Mutations in a minibinder designed against a YebC/PmpR family regulator

The target was a YebC/PmpR family DNA-binding transcriptional regulator from Gammaproteobacteria, possibly a single domain of it.

Target sequence: NLGTDGSVAYMFEHKGQISFAPGVDEEALMDAALEAGADDVVVNDDGSIDVFTTFADFISVNEALAAAGFKGDEAEVTMIPSTTATLDLET

Starting binder sequence: SPRERRQRRIVEEVIRRAERNVELGNREEMERILAELVAMLKEYRVPELREMIRDTYRRIRRRLRELP

This is the structural model for those sequences.
Amino acid sequence: NLGTDGSVAYMFEHKGQISFAPGVDEEALMDAALEAGADDVVVNDDGSIDVFTTFADFISVNEALAAAGFKGDEAEVTMIPSTTATLDLET
Amino acid sequence: SPRERRQRRIVEEVIRRAERNVELGNREEMERILAELVAMLKEYRVPELREMIRDTYRRIRRRLRELP
């Protein structure tokens, strides 16, 4: 339970995350990921890129990116903080 | 088709809003527009509209990276 010290409560959900090392053509990857159905594409300060998907779309998005020539360094379904349940968790 | 013409009007309006907020540097509004663009990509199937949406998404992401 990372980052839960204090009074803050987070909702977590299973999401797909596909990570790419720096050096990938950022705009081409972003375009391919969005076309494949990604929920978000974040370029980090070091140039690495994280592609986020729903749990249901993870495999298809990962396969589409690989077919387009983008092989991720790490691809996994993981728990990611979400704001979708804040209606019920207000203090 | 009537459905596609409506979708085009919506895409064009979102693009104009995106362009304004890119110019202004309004992080909160740009992030809201990104979510709208993704939602449109999940529903709209016309290839030209999808290309416009993706291009707009890329522009906003580039601009957000420029902000402090």

Every structure and binding outcome described here was computed, and none was measured.

The first design carried p.Leu34Lys in the binder's second helix and came out behind the starting sequence in the prediction. The leucine had made no steady target contact, and the lysine variant could not be placed with confidence, so the contacts did not explain the setback.

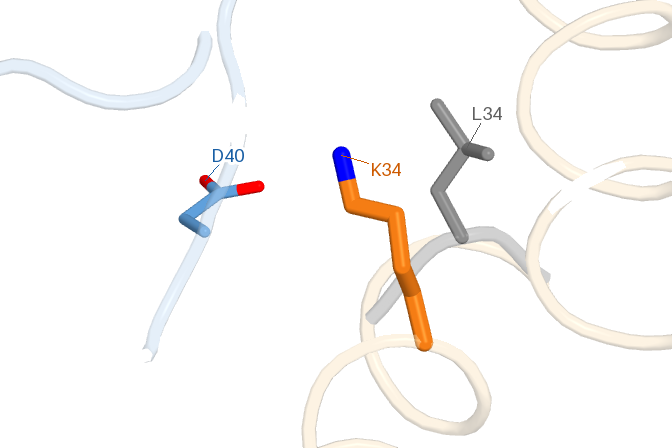
The p.Leu34Lys site with target Asp40, showing the old side chain in gray, the new in orange and the target in blue. Only one of the repeated predictions is pictured each time, with dashes for its possible hydrogen bonds; the discussion ignores those that don't recur across predictions.

The pair p.Arg58Ala and p.Arg61Asn, in the third helix, was inferior by the score. Arg58 had packed against target Glu27, Met30 and Asp31 and formed a salt bridge with Asp31, whereas alanine only grazed Met30. Asn61 kept the arginine's contacts with target Met30 and the Val41 backbone but lost its salt bridge to Asp40. Removing two positive charges from this acidic surface probably mattered, although the mutations could not be judged separately.

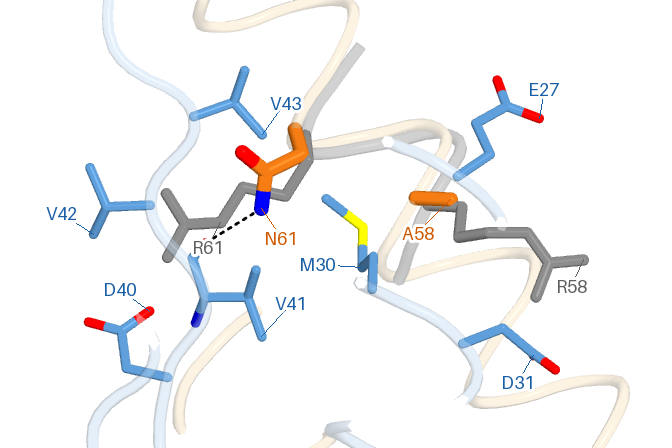
The p.Arg58Ala and p.Arg61Asn sites with target Glu27, Met30, Asp31, Asp40 and Val41.

In the same helix, p.Tyr57Leu was predicted to be very harmful and yielded no reliable pose. The tyrosine had rested on target Met30 and Leu34 while hydrogen bonding to Asp40 and the Val41 backbone. Leucine is hydrophobic too, but it presumably lacked the reach and the hydroxyl for this double role.

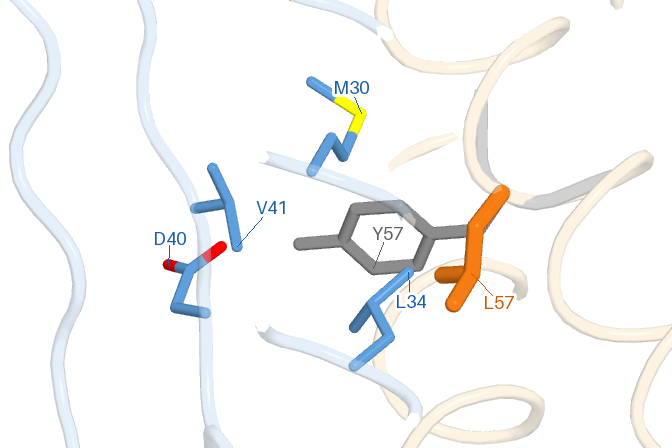
The p.Tyr57Leu variant laid onto the parent pose, with target Met30, Leu34, Asp40 and Val41.

With p.Val38Ala in the second helix, the design came out behind in the prediction. The valine had packed against target Asp39, and the variant's placement was uncertain. Alanine may have been too small to preserve that fit.

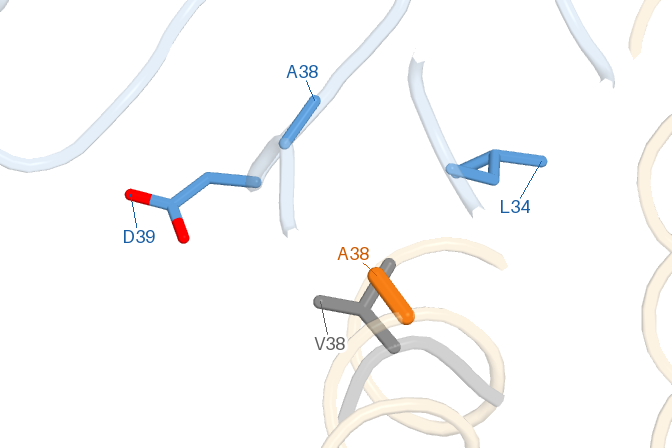
The p.Val38Ala site with target Leu34, Ala38 and Asp39.

The mutation p.Arg61Tyr was predicted to be harmful. Arg61 had touched target Met30, paired with Asp40 and hydrogen bonded to the Val41 backbone. Tyrosine could not supply the salt bridge, and without a dependable pose it was unclear whether it offered anything in return.

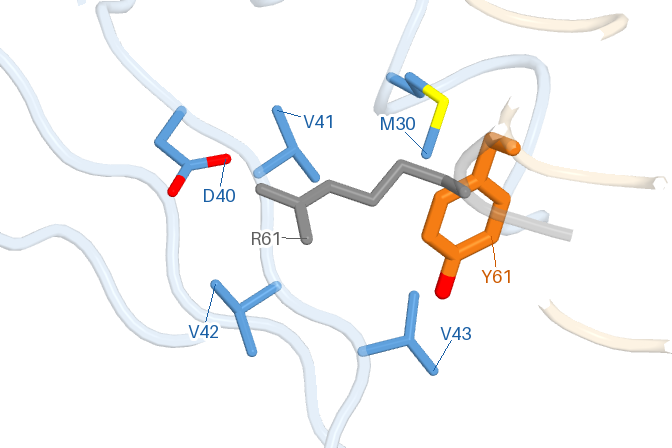
The p.Arg61Tyr site with target Met30, Asp40 and Val41 to Val43.

A design combining p.Arg61Gln with p.Arg65Leu was far inferior by the score and had no convincing pose. Arg65, late in the third helix, had paired with target Glu26 and leaned on Val43. Two neutral replacements ruled out the salt bridges to both Asp40 and Glu26, a plausible cause that could not be assigned to either mutation alone.

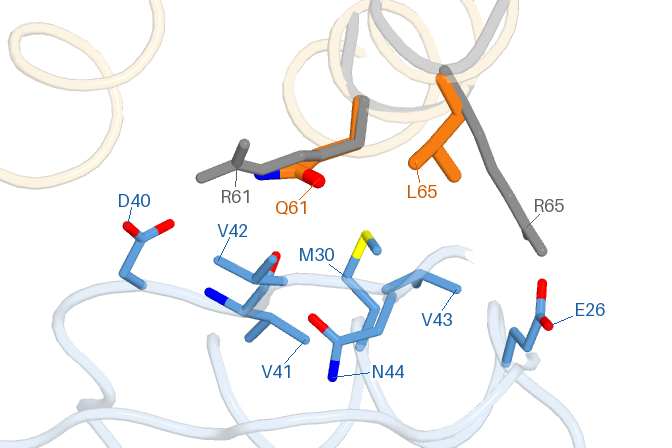
The p.Arg61Gln and p.Arg65Leu variant laid onto the parent pose, with target Glu26, Met30, Asp40 and Val43.

The mutations p.Glu28Arg and p.Arg54Met together came out ahead in the prediction, and this design became the parent sequence. Binder position 28, in the second helix, made no steady target contact before or after. In the third helix, Met54 kept the arginine's packing against target Asp31, Leu34 and Glu35 without its salt bridges to the two acids. A flexible nonpolar chain may have suited target Leu34, while Arg28 offset the lost charge, but neither mutation was tested alone.

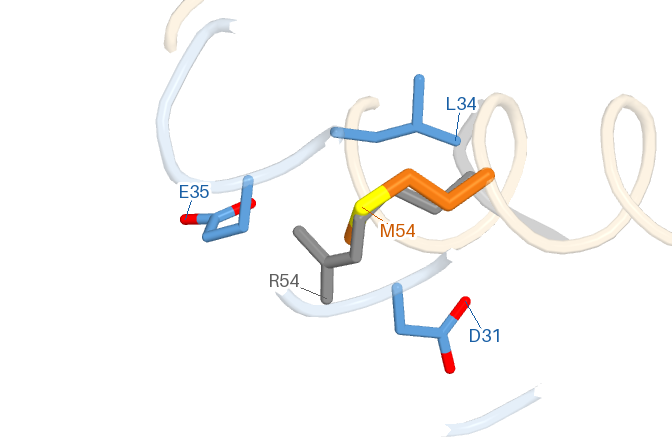
The p.Arg54Met site with target Asp31, Leu34 and Glu35.

Adding p.Ile10Glu and p.Arg61Phe was predicted to be helpful, and both were carried into the next parent sequence. Position 10, in the first helix, had no steady target contact with either side chain. Phe61 gave up the arginine's bonds to target Asp40 and the Val41 backbone and spread across Glu26, Glu27, Met30, Val41 and Val43. Binder Arg62 gained packing against target Glu27 as Arg58 lost it, and Tyr57 lost its hydrogen bonds to target Asp40 and Val41. Covering the hydrophobic patch may have outweighed these losses, though a contribution from Glu10 could not be excluded.

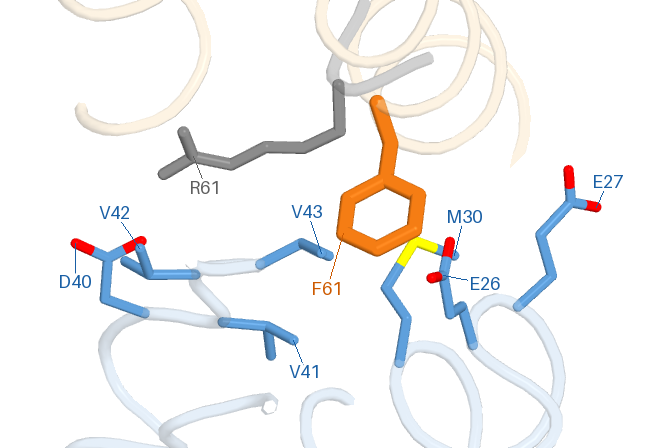
The p.Arg61Phe site with target Glu26, Glu27, Met30, Asp40, Val41 and Val43.

The design with p.Arg58Tyr fell far behind this parent sequence in the prediction and could not be positioned reliably. Arg58 had packed on target Met30 and paired with Asp31. Like the earlier alanine, tyrosine lacked a positive charge, which suggested that this salt bridge was valuable.

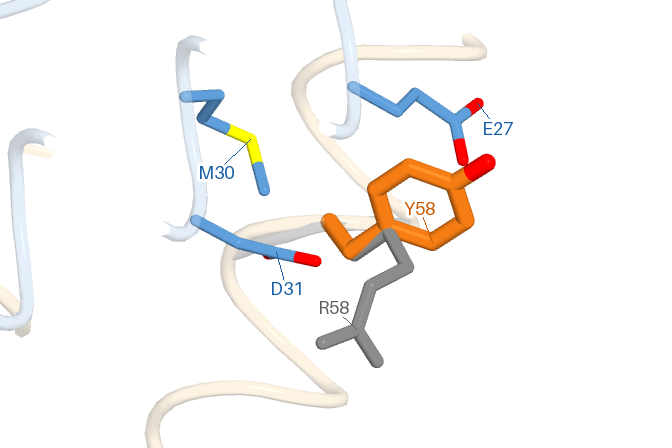
The p.Arg58Tyr variant laid onto the parent pose, with target Glu27, Met30 and Asp31.

Together, p.Val38Thr and p.Arg62Lys were far inferior by the score. Thr38 still packed on target Asp39, but Lys62, in the third helix, kept neither the arginine's packing nor its salt bridge with Glu27. Binder Met54 also lost contact with target Leu34, and Phe61 with target Glu26 and Glu27. The shorter lysine may have loosened the helix's grip, although the more polar threonine could have shared responsibility.

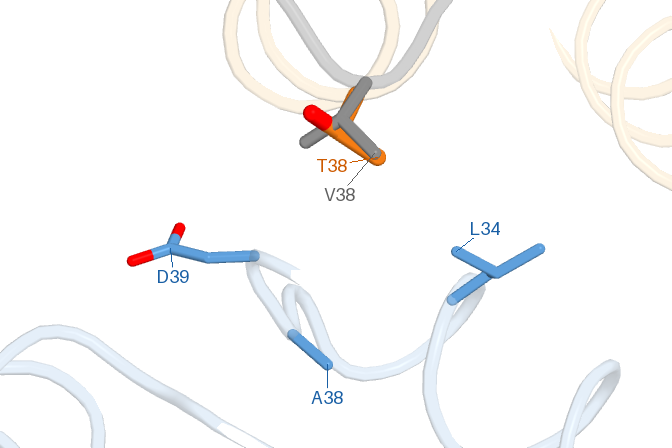
The p.Val38Thr site with target Leu34, Ala38 and Asp39.

The combination of p.Arg28Lys and p.Arg65Met was predicted to be strongly harmful, leaving no trustworthy pose. Arg28 had no steady target contact, whereas Arg65 had packed on target Glu26 and Val43 and paired with Glu26. The missing charge at position 65 was therefore the likelier cause, though it was not isolated.

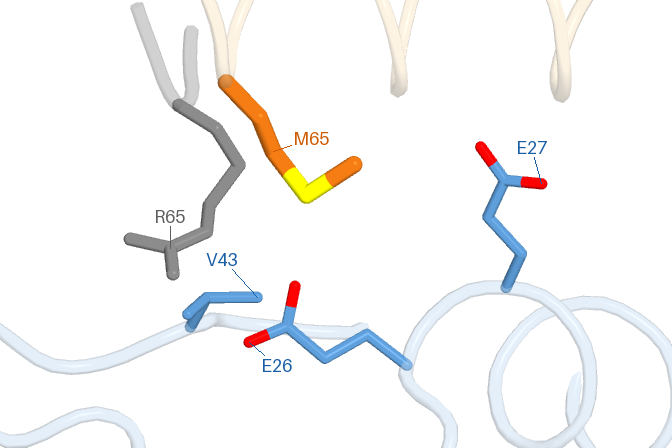
The p.Arg65Met site with target Glu26, Glu27 and Val43.

With p.Phe61Tyr, the design came out far behind in the prediction. Tyrosine retained target Met30 and Val43 and hydrogen bonded to the Val43 backbone, but lost packing on Glu26, Glu27 and Val41. Binder Met54, Arg58 and Arg62 each shed some packing, despite new contacts from Arg50 to the target Glu35 backbone and from Arg58 to target Asp31. Since tyrosine had fared poorly here twice, its hydroxyl seemed to prevent the seating available to phenylalanine.

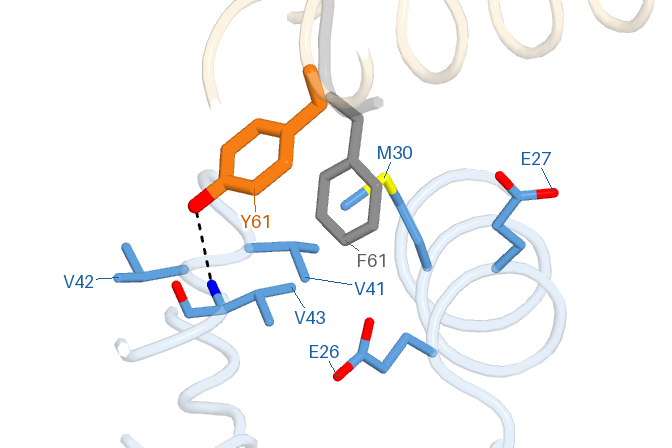
The p.Phe61Tyr site with target Glu26, Glu27, Met30, Val41 and Val43.

The single mutation p.Arg65Val was markedly inferior by the score and gave no reliable pose. Short, neutral valine could not pair with target Glu26 and might not have reached Val43. Along with the leucine and methionine designs, it suggested that hydrophobicity could not replace the arginine's charge.

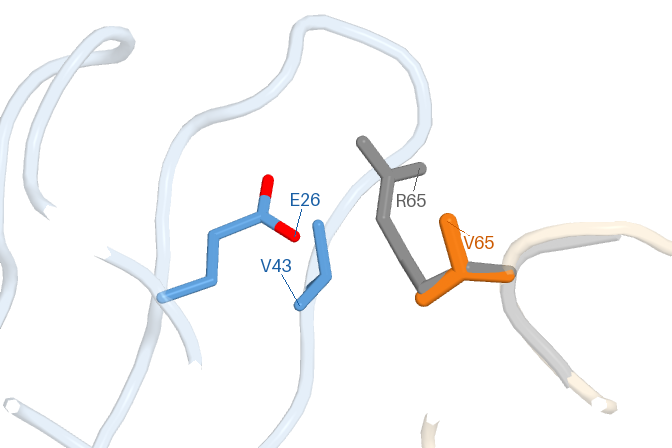
The p.Arg65Val variant laid onto the parent pose, with target Glu26 and Val43.

In the second helix, p.Lys42Gly was predicted to be very harmful, and the binder's placement became uncertain. Lys42 had formed a salt bridge with target Asp39. Glycine removed that possibility and may also have destabilized the helix.

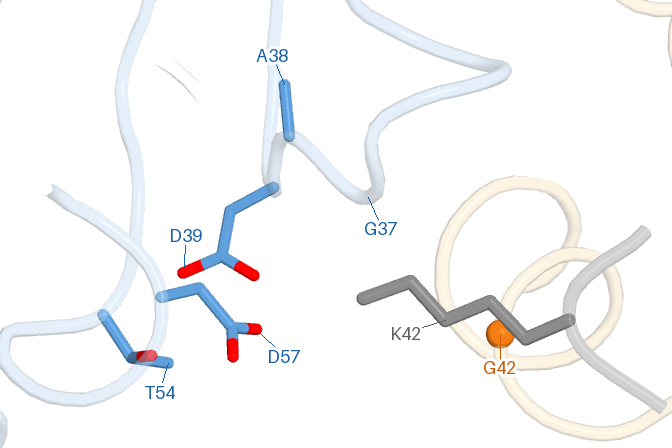
The p.Lys42Gly site with target Gly37, Ala38, Asp39, Thr54 and Asp57.

A design with p.Lys42Asn and p.Phe61Val landed far behind in the prediction, without a credible pose. Asparagine lacked the charge to pair with target Asp39, and valine was probably too small to cover the patch around target Met30, Val41 and Val43. Either loss could have accounted for the result.

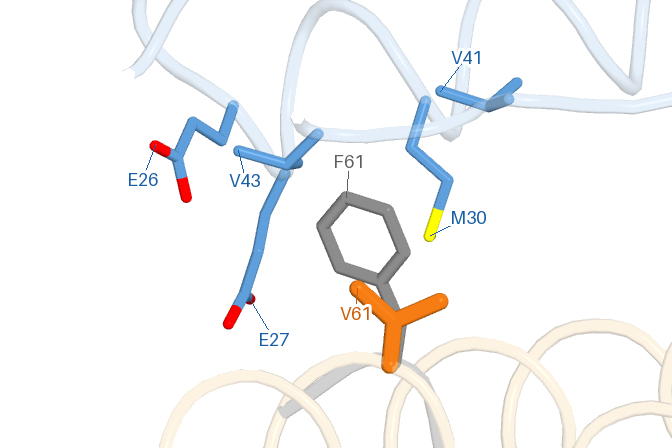
The p.Phe61Val site in the variant laid onto the parent pose, with target Glu26, Glu27, Met30, Val41 and Val43.

The mutation p.Met54Ile was far inferior by the score, although isoleucine packed on the same target residues, Asp31, Leu34 and Glu35. Binder Arg50 gained a hydrogen bond to the target Glu35 backbone and Arg58 gained packing on target Glu27, but Phe61 lost packing on target Glu26 and Glu27, and Arg62 on Glu27. Unlike methionine and arginine, isoleucine branches next to the backbone, and this may have shifted the helix.

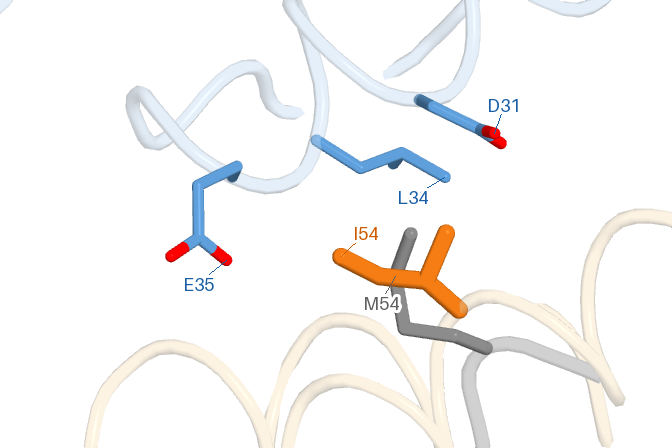
The p.Met54Ile site with target Asp31, Leu34 and Glu35.

When p.Leu34Lys was made in the current parent sequence, it was predicted to be helpful and was kept. Where leucine had made no steady contact, Lys34 formed a salt bridge with target Asp40 and a hydrogen bond to the Val41 backbone. Binder Tyr57 regained its own bond to that backbone, and Arg58 again packed on target Glu27. In the starting sequence, Arg61 had already engaged both of the lysine's partners. Its replacement by phenylalanine probably freed them, which would explain why one mutation had opposite outcomes in two backgrounds.

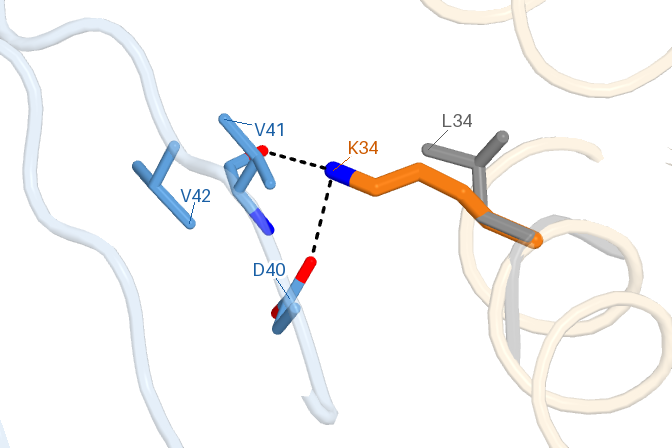
The p.Leu34Lys site with target Asp40, Val41 and Val42.

This design was the best overall and came out far ahead of the start in the prediction, with a confidently modelled interface. It carried p.Ile10Glu, p.Glu28Arg, p.Leu34Lys, p.Arg54Met and p.Arg61Phe.

Final binder sequence: SPRERRQRREVEEVIRRAERNVELGNRREMERIKAELVAMLKEYRVPELREMIMDTYRRIFRRLRELP

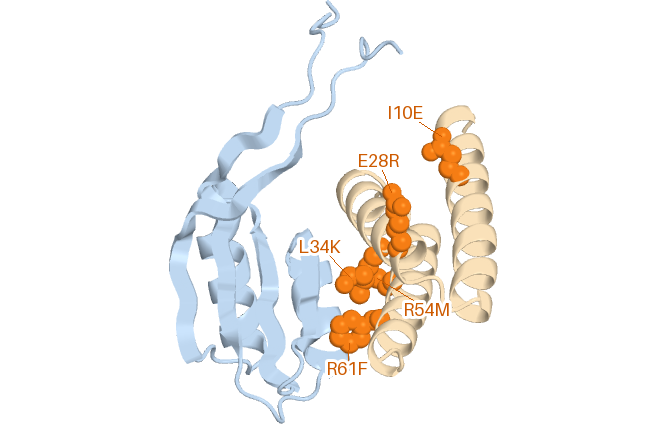
The final complex, with the target in pale blue, the binder in pale orange and the mutated side chains as orange spheres.

The predictions favored a binder that covered the target's hydrophobic residues and met the surrounding acids with positive charges. Binder Phe61 lay over target Met30, Val41 and Val43, Tyr57 over target Met30 and Leu34, and Met54 and Leu41 against target Leu34, while Val38 packed on target Asp39. Around them, binder Lys42, Arg58, Arg62 and Arg65 paired with target Asp39, Asp31, Glu27 and Glu26, respectively. Lysine at binder position 34 was favored once target Asp40 was free.

The predictions argued against neutral residues at binder positions 42, 58 and 65, smaller ones at 38 and 57, isoleucine at 54 and tyrosine at 61. Threonine at 38, lysine at 62 and valine at 61 were also suspect, though each had been tested only alongside another mutation.